The target is the transcriptional activator RhaS from Gammaproteobacteria: MKLLQRWLRKHFRLTKSIPGPLKQALESFNENAAPGVLNEQISVSQRHVERLFKHWMEMTPKQYQRILRVKRAIDYIREHSRANLAEVAHQFGFSDQAHMTREFRAIARITPGKV

The starting design is a 70-residue minibinder: EEEEEEEEEEEEEEEKEREIKLVKKAKKESFKTYEEQLEKASEEEYVEIFDSFVKKLFFLDKILLILLQS

Predicted complex (target, then binder):
């Protein structure tokens, strides 16, 4: 186990520029895309991006996008106290208001109405 | 002179690898701490606990990306 980890670290150190697909994935998340959908500009397969992401970020891209999407929606609602929640759901890539509510509860344990 | 530069580069790479490992560990601990805080918190505290967790997560991710790009 430790010998394998040492070999992998040395191998990745020699190729430090490999995180390009990881950087591209992170940049694409700023476009309010739905979790699990990767930008077509990413040059490698989704499975490969997921492997890199889990290795370096300690979570899947989907988990990261879910957290980021809820955070962005919370920030928006706080800044726009009379925001239409159905429109917020659409703006931030939720399929509908019910879906947004379920994600808020799952990730932050609140509902959008209580923000 | 040349040996000193190579020794310094090797030490920098070793320290960087150690820092990456620490950041990854801190991220795992941040998820655990978040879950523990939510179990003990009242509903009124959930949003601030979530905000604090996300800020810490993003800060650690920035450090990790800087270390990886070196």
């Amino acid at each position: 186990m430790k010998l394998l980890q040492r070999w992998l670290r040395k191998h990745f150190r020699l190729t430090k520029s490999i995180p390009g697909p990881l950087k591209q994935a992170l940049e694409s998340f700023n476009e309010n895309a739905a979790p699990g959908v990767l930008n077509e500009q990413i040059s490698v397969s989704q499975r490969h991006v997921e492997r890199l992401f889990k290795h370096w970020m300690e979570m899947t891209p989907k988990q990261y996008q879910r957290i980021l999407r809820v955070k962005r929606a919370i920030d928006y609602i706080r800044e726009h106290s009379r925001a239409n929640l159905a429109e917020v759901a659409h703006q931030f890539g939720f399929s509908d208001q019910a879906h947004m509510t379920r994600e808020f509860r799952a990730i932050a344990r609140i509902t959008p109405g209580k923000v | 002179e040349e040996e000193e530069e190579e020794e310094e580069e090797e030490e920098e790479e070793e320290e960087k690898e150690r820092e990456i490992k620490l950041v990854k560990k801190a991220k795992k601990e941040s998820f655990k701490t978040y879950e523990e805080q939510l179990e003990k918190a009242s509903e009124e505290e959930y949003v601030e606990i979530f905000d604090s967790f996300v800020k810490k997560l993003f800060f650690l991710d920035k450090i990790l990306l800087i270390l990886l790009q070196s």

The site is mostly helical. It runs from the target's His55 and Trp56 through a short loop to a largely hydrophobic face around Ile67 and Ile74, then on to Arg109 and Ile110. The target's Lys71 and Arg78 add positive charge, and the binder lays two helices across this surface. All structures and outcomes here come from a structural model and, though plausible, are unverified by measurement.

## Round 1: position 64

What does L64Y do in the binder's second helix? Predicted affinity decreases, so the starting design remains the baseline. Leu64 rests against the target's Trp56, whereas the tyrosine variant cannot be placed with confidence. A rigid, bulky ring may fit poorly here.

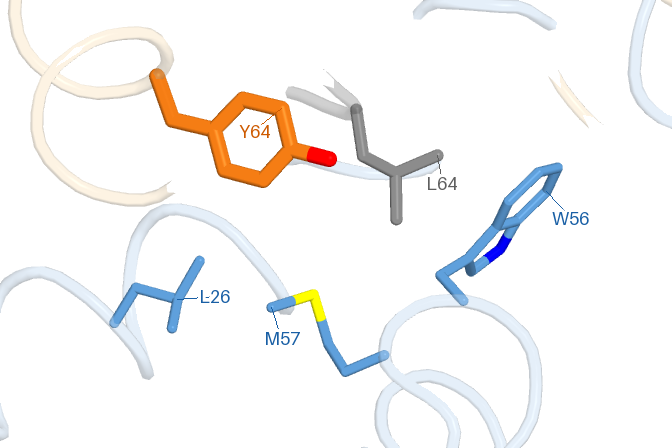
L64Y overlaid on the earlier pose near the target's Leu26, Trp56 and Met57, with the old side chain gray, the new one orange and target residues blue. Throughout, dashed lines are the polar contacts of just the one model drawn; some don't hold up in repeat predictions, and the text doesn't count them.

## Round 2: positions 58 and 65

How do F58I and L65I fare together? The pair is predicted to be harmless, and the baseline stands. Ile58 keeps the target's Leu68 but loses Tyr64, while Ile65 reaches the target's Ile18 as well as Leu26. The binder shifts and its Leu57 picks up the target's Tyr64, so losses and gains may cancel.

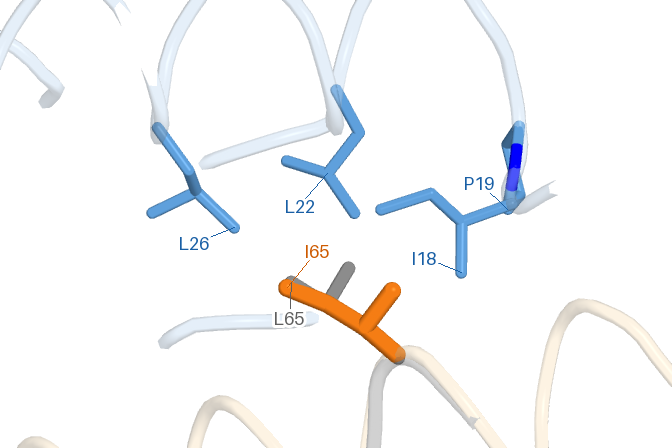
L65I beside the target's Ile18, Pro19, Leu22 and Leu26.

## Round 3: position 64

What about L64M? This variant is predicted to bind more tightly and becomes the baseline. Met64 only grazes the target's Trp56 and Met57, so contacts hardly explain the gain. A flexible, unbranched chain may settle here more easily than leucine or tyrosine.

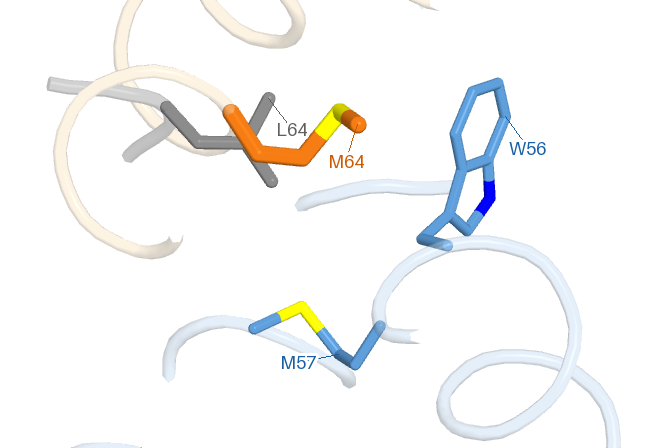
L64M beside the target's Trp56 and Met57.

## Round 4: positions 17 and 31

What happens with E17L and F31Q in the first helix? Predicted affinity increases, and both swaps carry forward. Glu17 has no steady partner, but Leu17 meets the target's Leu4. Gln31 gives up the phenylalanine's contact with the target's Ile67, keeps Met59 and hydrogen-bonds to the backbone of Glu58. An amide suits exposed loop backbone, but the pose also moves, and neither swap can be credited alone.

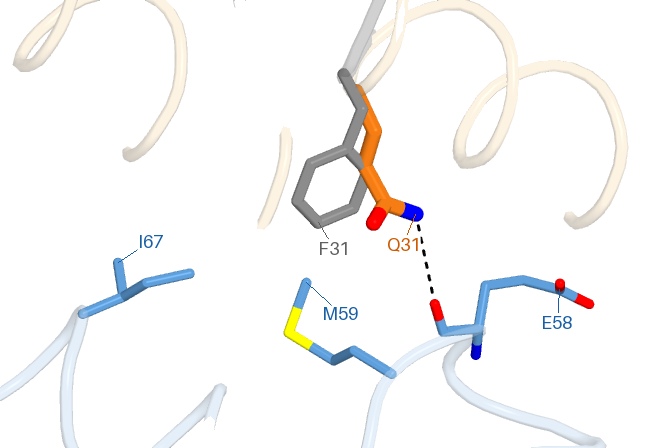
F31Q beside the target's Glu58, Met59 and Ile67.

## Round 5: position 27

How does the first helix take K27P? Predicted affinity is about the same, leaving the baseline in place. Lys27 lies against the target's Met57 and Glu58 and hydrogen-bonds to the Met57 backbone. Proline, which tends to bend helices, does none of this. The binder shifts, and new contacts from its Lys24 and Leu60 to the target's Trp56 may offset the losses.

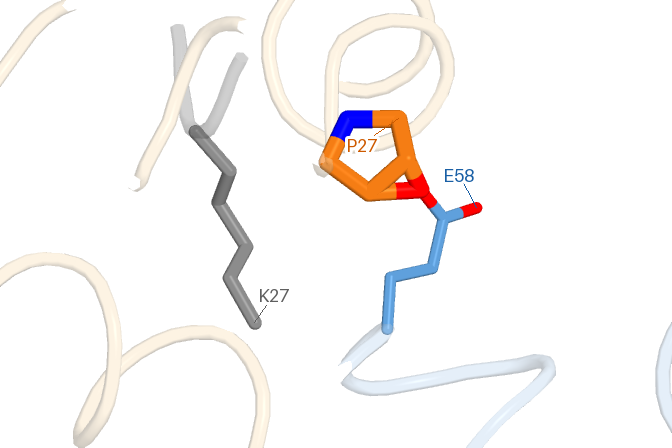
K27P beside the target's Glu58.

## Round 6: position 27

And K27T? It is computed to be neutral and is not kept. The short threonine touches only the target's Glu58, which suggests that the lysine's hydrogen bond is dispensable.

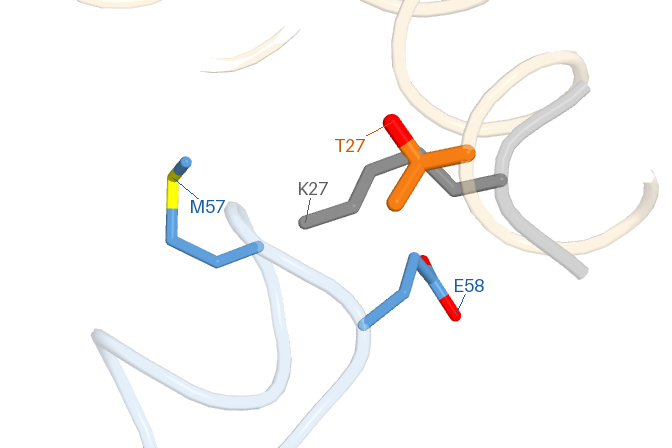
K27T beside the target's Met57 and Glu58.

## Round 7: position 61

What follows from D61A in the second helix? The swap is predicted to be harmful and is dropped. Both side chains touch the target's Met57 and Tyr64, but only aspartate can hydrogen-bond to that tyrosine. The pose shifts, and the binder's Gln31 loses its bond to the target's loop too. Asp61 probably helps hold the binder in register.

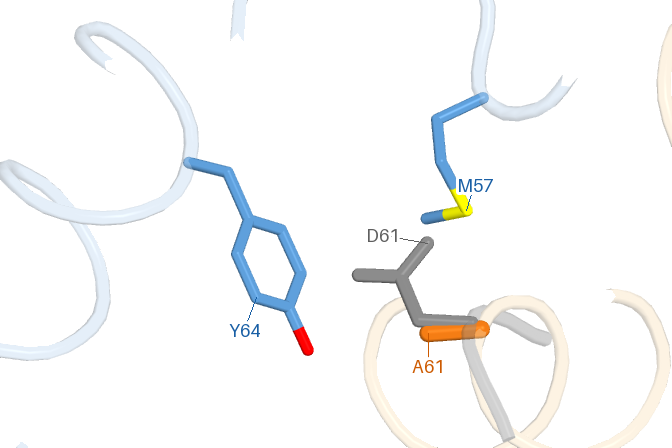
D61A beside the target's Met57 and Tyr64.

## Round 8: position 10

Does E10N, early in the first helix, matter? Predicted affinity holds level, and the baseline is unchanged. Glu10 just brushes the target's Met1, and Asn10 finds no lasting partner. Despite a shift in pose, this position seems peripheral.

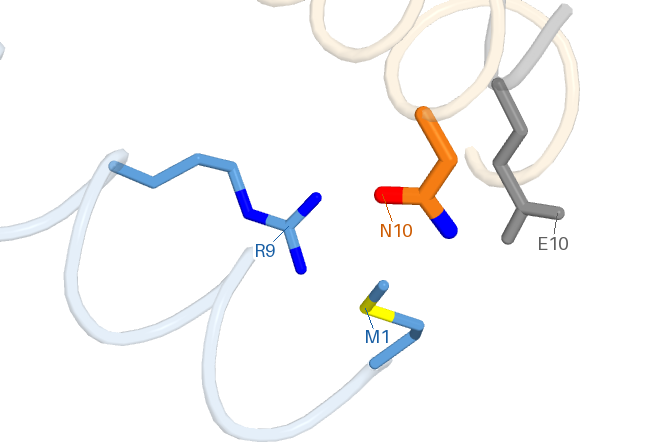
E10N near the target's Met1 and Arg9.

## Round 9: position 46

What does Y46E do in the second helix? Predicted affinity is far lower, and the swap is discarded. Tyr46 lies against the target's Arg109, while the glutamate variant yields no reliable pose. An acid might look like a natural partner for arginine, but the ring's broad packing surface may matter more.

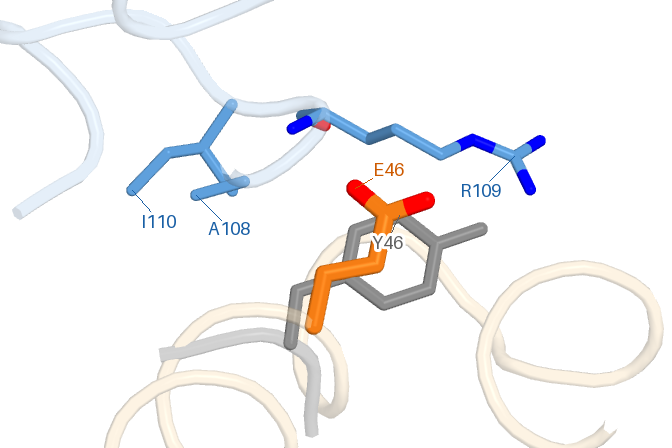
Y46E beside the target's Ala108, Arg109 and Ile110.

## Round 10: position 20

How does I20M fare in the first helix? It is computed to be favorable and joins the baseline. Both residues pack against the target's Trp56. With methionine the binder resettles: its Leu17 reaches that tryptophan as its Leu68 leaves it, and its Lys24 gains a hydrogen bond to the target's His55. The flexible chain may permit a better fit around the ring.

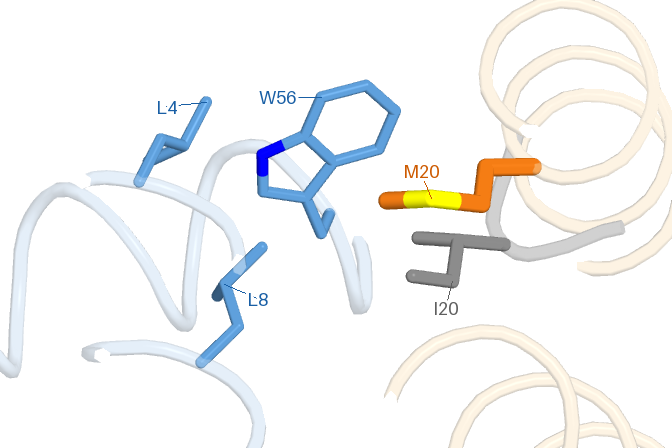
I20M near the target's Leu4, Leu8 and Trp56.

## Round 11: position 27

What about K27M? Predicted affinity is higher, giving a new baseline. Met27 still covers the target's Met57 and Glu58, without the backbone hydrogen bond. The binder's Lys24 meanwhile trades its new His55 contacts for packing on the target's Trp56. Since proline and threonine bring no gain, the benefit may lie in an uncharged chain large enough to cover both residues.

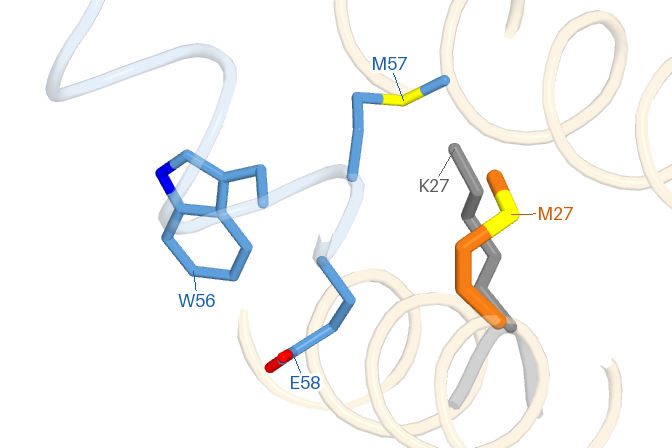
K27M beside the target's Trp56, Met57 and Glu58.

## Round 12: position 70

What does S70Q do at the binder's tail? It is predicted to be harmless but is not adopted. Ser70 has no stable contact, and the longer glutamine merely skims the target's Gln5 and Arg9, probably too lightly to count.

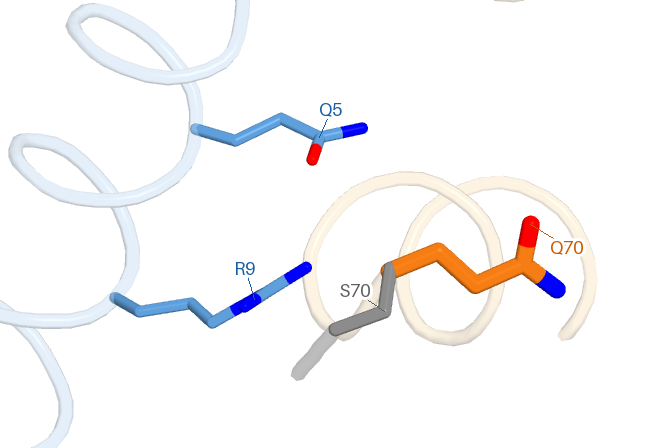
S70Q near the target's Gln5 and Arg9.

## Round 13: position 26

And A26G in the first helix? Predicted affinity is essentially unchanged, so alanine stays. Neither residue engages the target, and any cost from glycine's weaker preference for helices does not show.

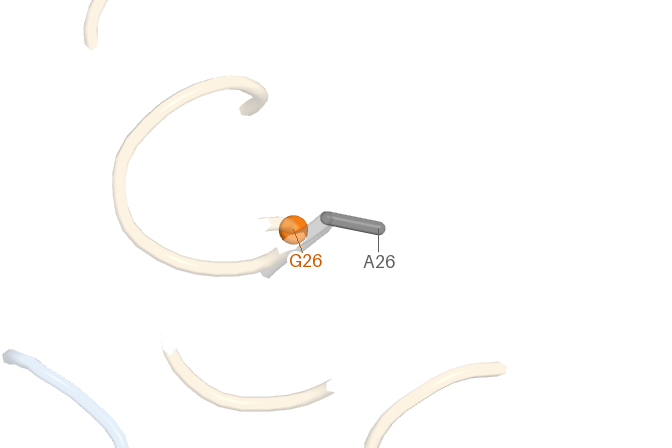
A26G, with no target residue close enough to draw.

## Round 14: position 46

How does Y46R fare? The swap is computed to be neutral, and the baseline keeps tyrosine. Arg46 packs against the target's Arg109 and Ile110 as the ring does, and adds a hydrogen bond to the Arg109 backbone. Set beside glutamate, this suggests that reach and a broad, flat end matter more than complementary charge.

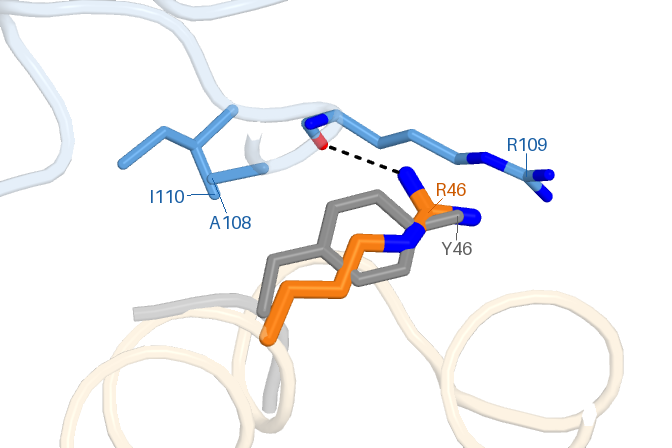
Y46R beside the target's Ala108, Arg109 and Ile110.

## Round 15: positions 46 and 69

What if Y46R comes with Q69N? Predicted affinity stays about level, and neither is retained. Arg46 makes the same contacts as before. Asn69 hydrogen-bonds to the target's Lys23, where glutamine has no steady partner, and the binder's Glu48 pairs with the target's Arg78. Such polar links may only replace bonds to water.

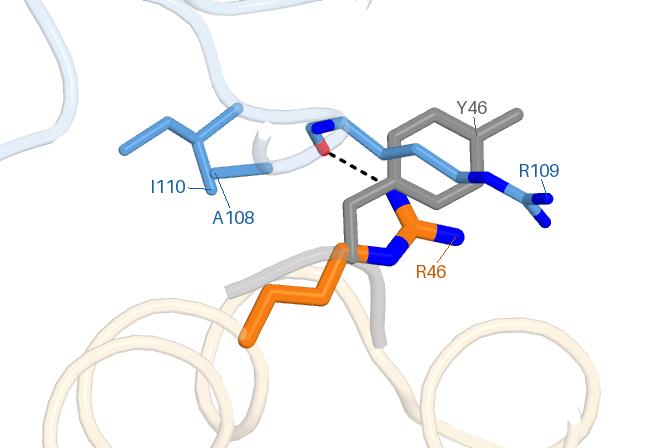
Y46R beside the target's Ala108, Arg109 and Ile110.

## Round 16: positions 27 and 51

What do M27Y and D51I do together? They are predicted to be harmless, and the baseline holds. Tyr27 covers the target's Met57 and Glu58 much as methionine does. Ile51 trades salt bridges with the target's Lys71 and Arg78 for packing on Lys71, but also removes a negative charge near the target's Asp75. The binder's Glu48 takes over Arg78, which may compensate, though the two swaps cannot be separated.

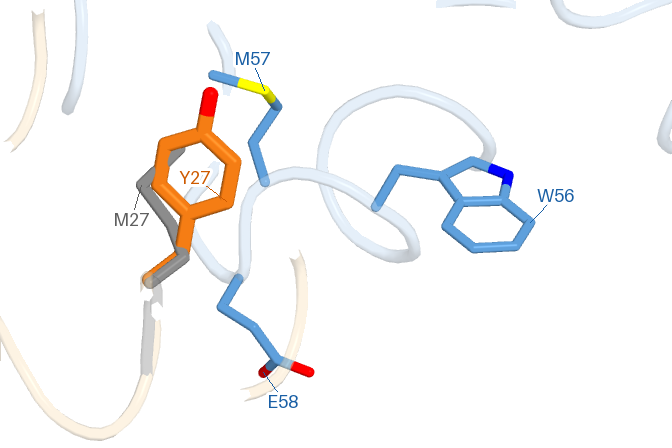
M27Y beside the target's Trp56, Met57 and Glu58.

## The resulting design

The best design overall is the baseline from round 11: EEEEEEEEEEEEEEEKLREMKLVKKAMKESQKTYEEQLEKASEEEYVEIFDSFVKKLFFLDKIMLILLQS

It carries E17L, I20M, K27M, F31Q and L64M. It is predicted to bind far more tightly than the start, with a confidently modelled interface.

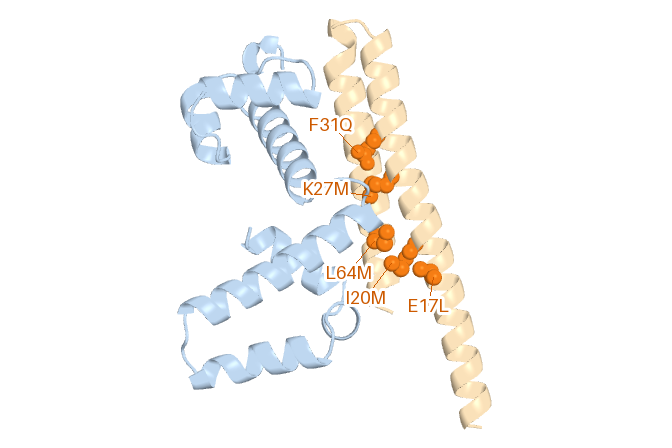
The whole final complex, with the target pale blue, the binder pale orange and the changed side chains as orange spheres.

## What this target wants

The predictions favor nonpolar side chains around the target's Trp56 and Met57, especially flexible methionines at binder positions 20, 27 and 64. They also favor the combination of Leu17, which ends up on that tryptophan, and Gln31, which bonds to the target's loop backbone.

In the second helix, the predictions favor Asp61 as a hydrogen-bond partner for the target's Tyr64, and a large residue at 46, tyrosine or arginine, against the target's Arg109 and Ile110. The binder's Phe50 fills the hydrophobic face around the target's Ile67, Val70 and Ile74, with Val54 and Leu57 alongside, though none of these three is varied. The salt bridges of the binder's Asp51 appear replaceable, at least in the one pairing tried.

The swaps to avoid, by prediction, are tyrosine at 64, alanine at 61 and above all glutamate at 46. Changes at binder positions 10, 26, 69 and 70 show little sign of helping.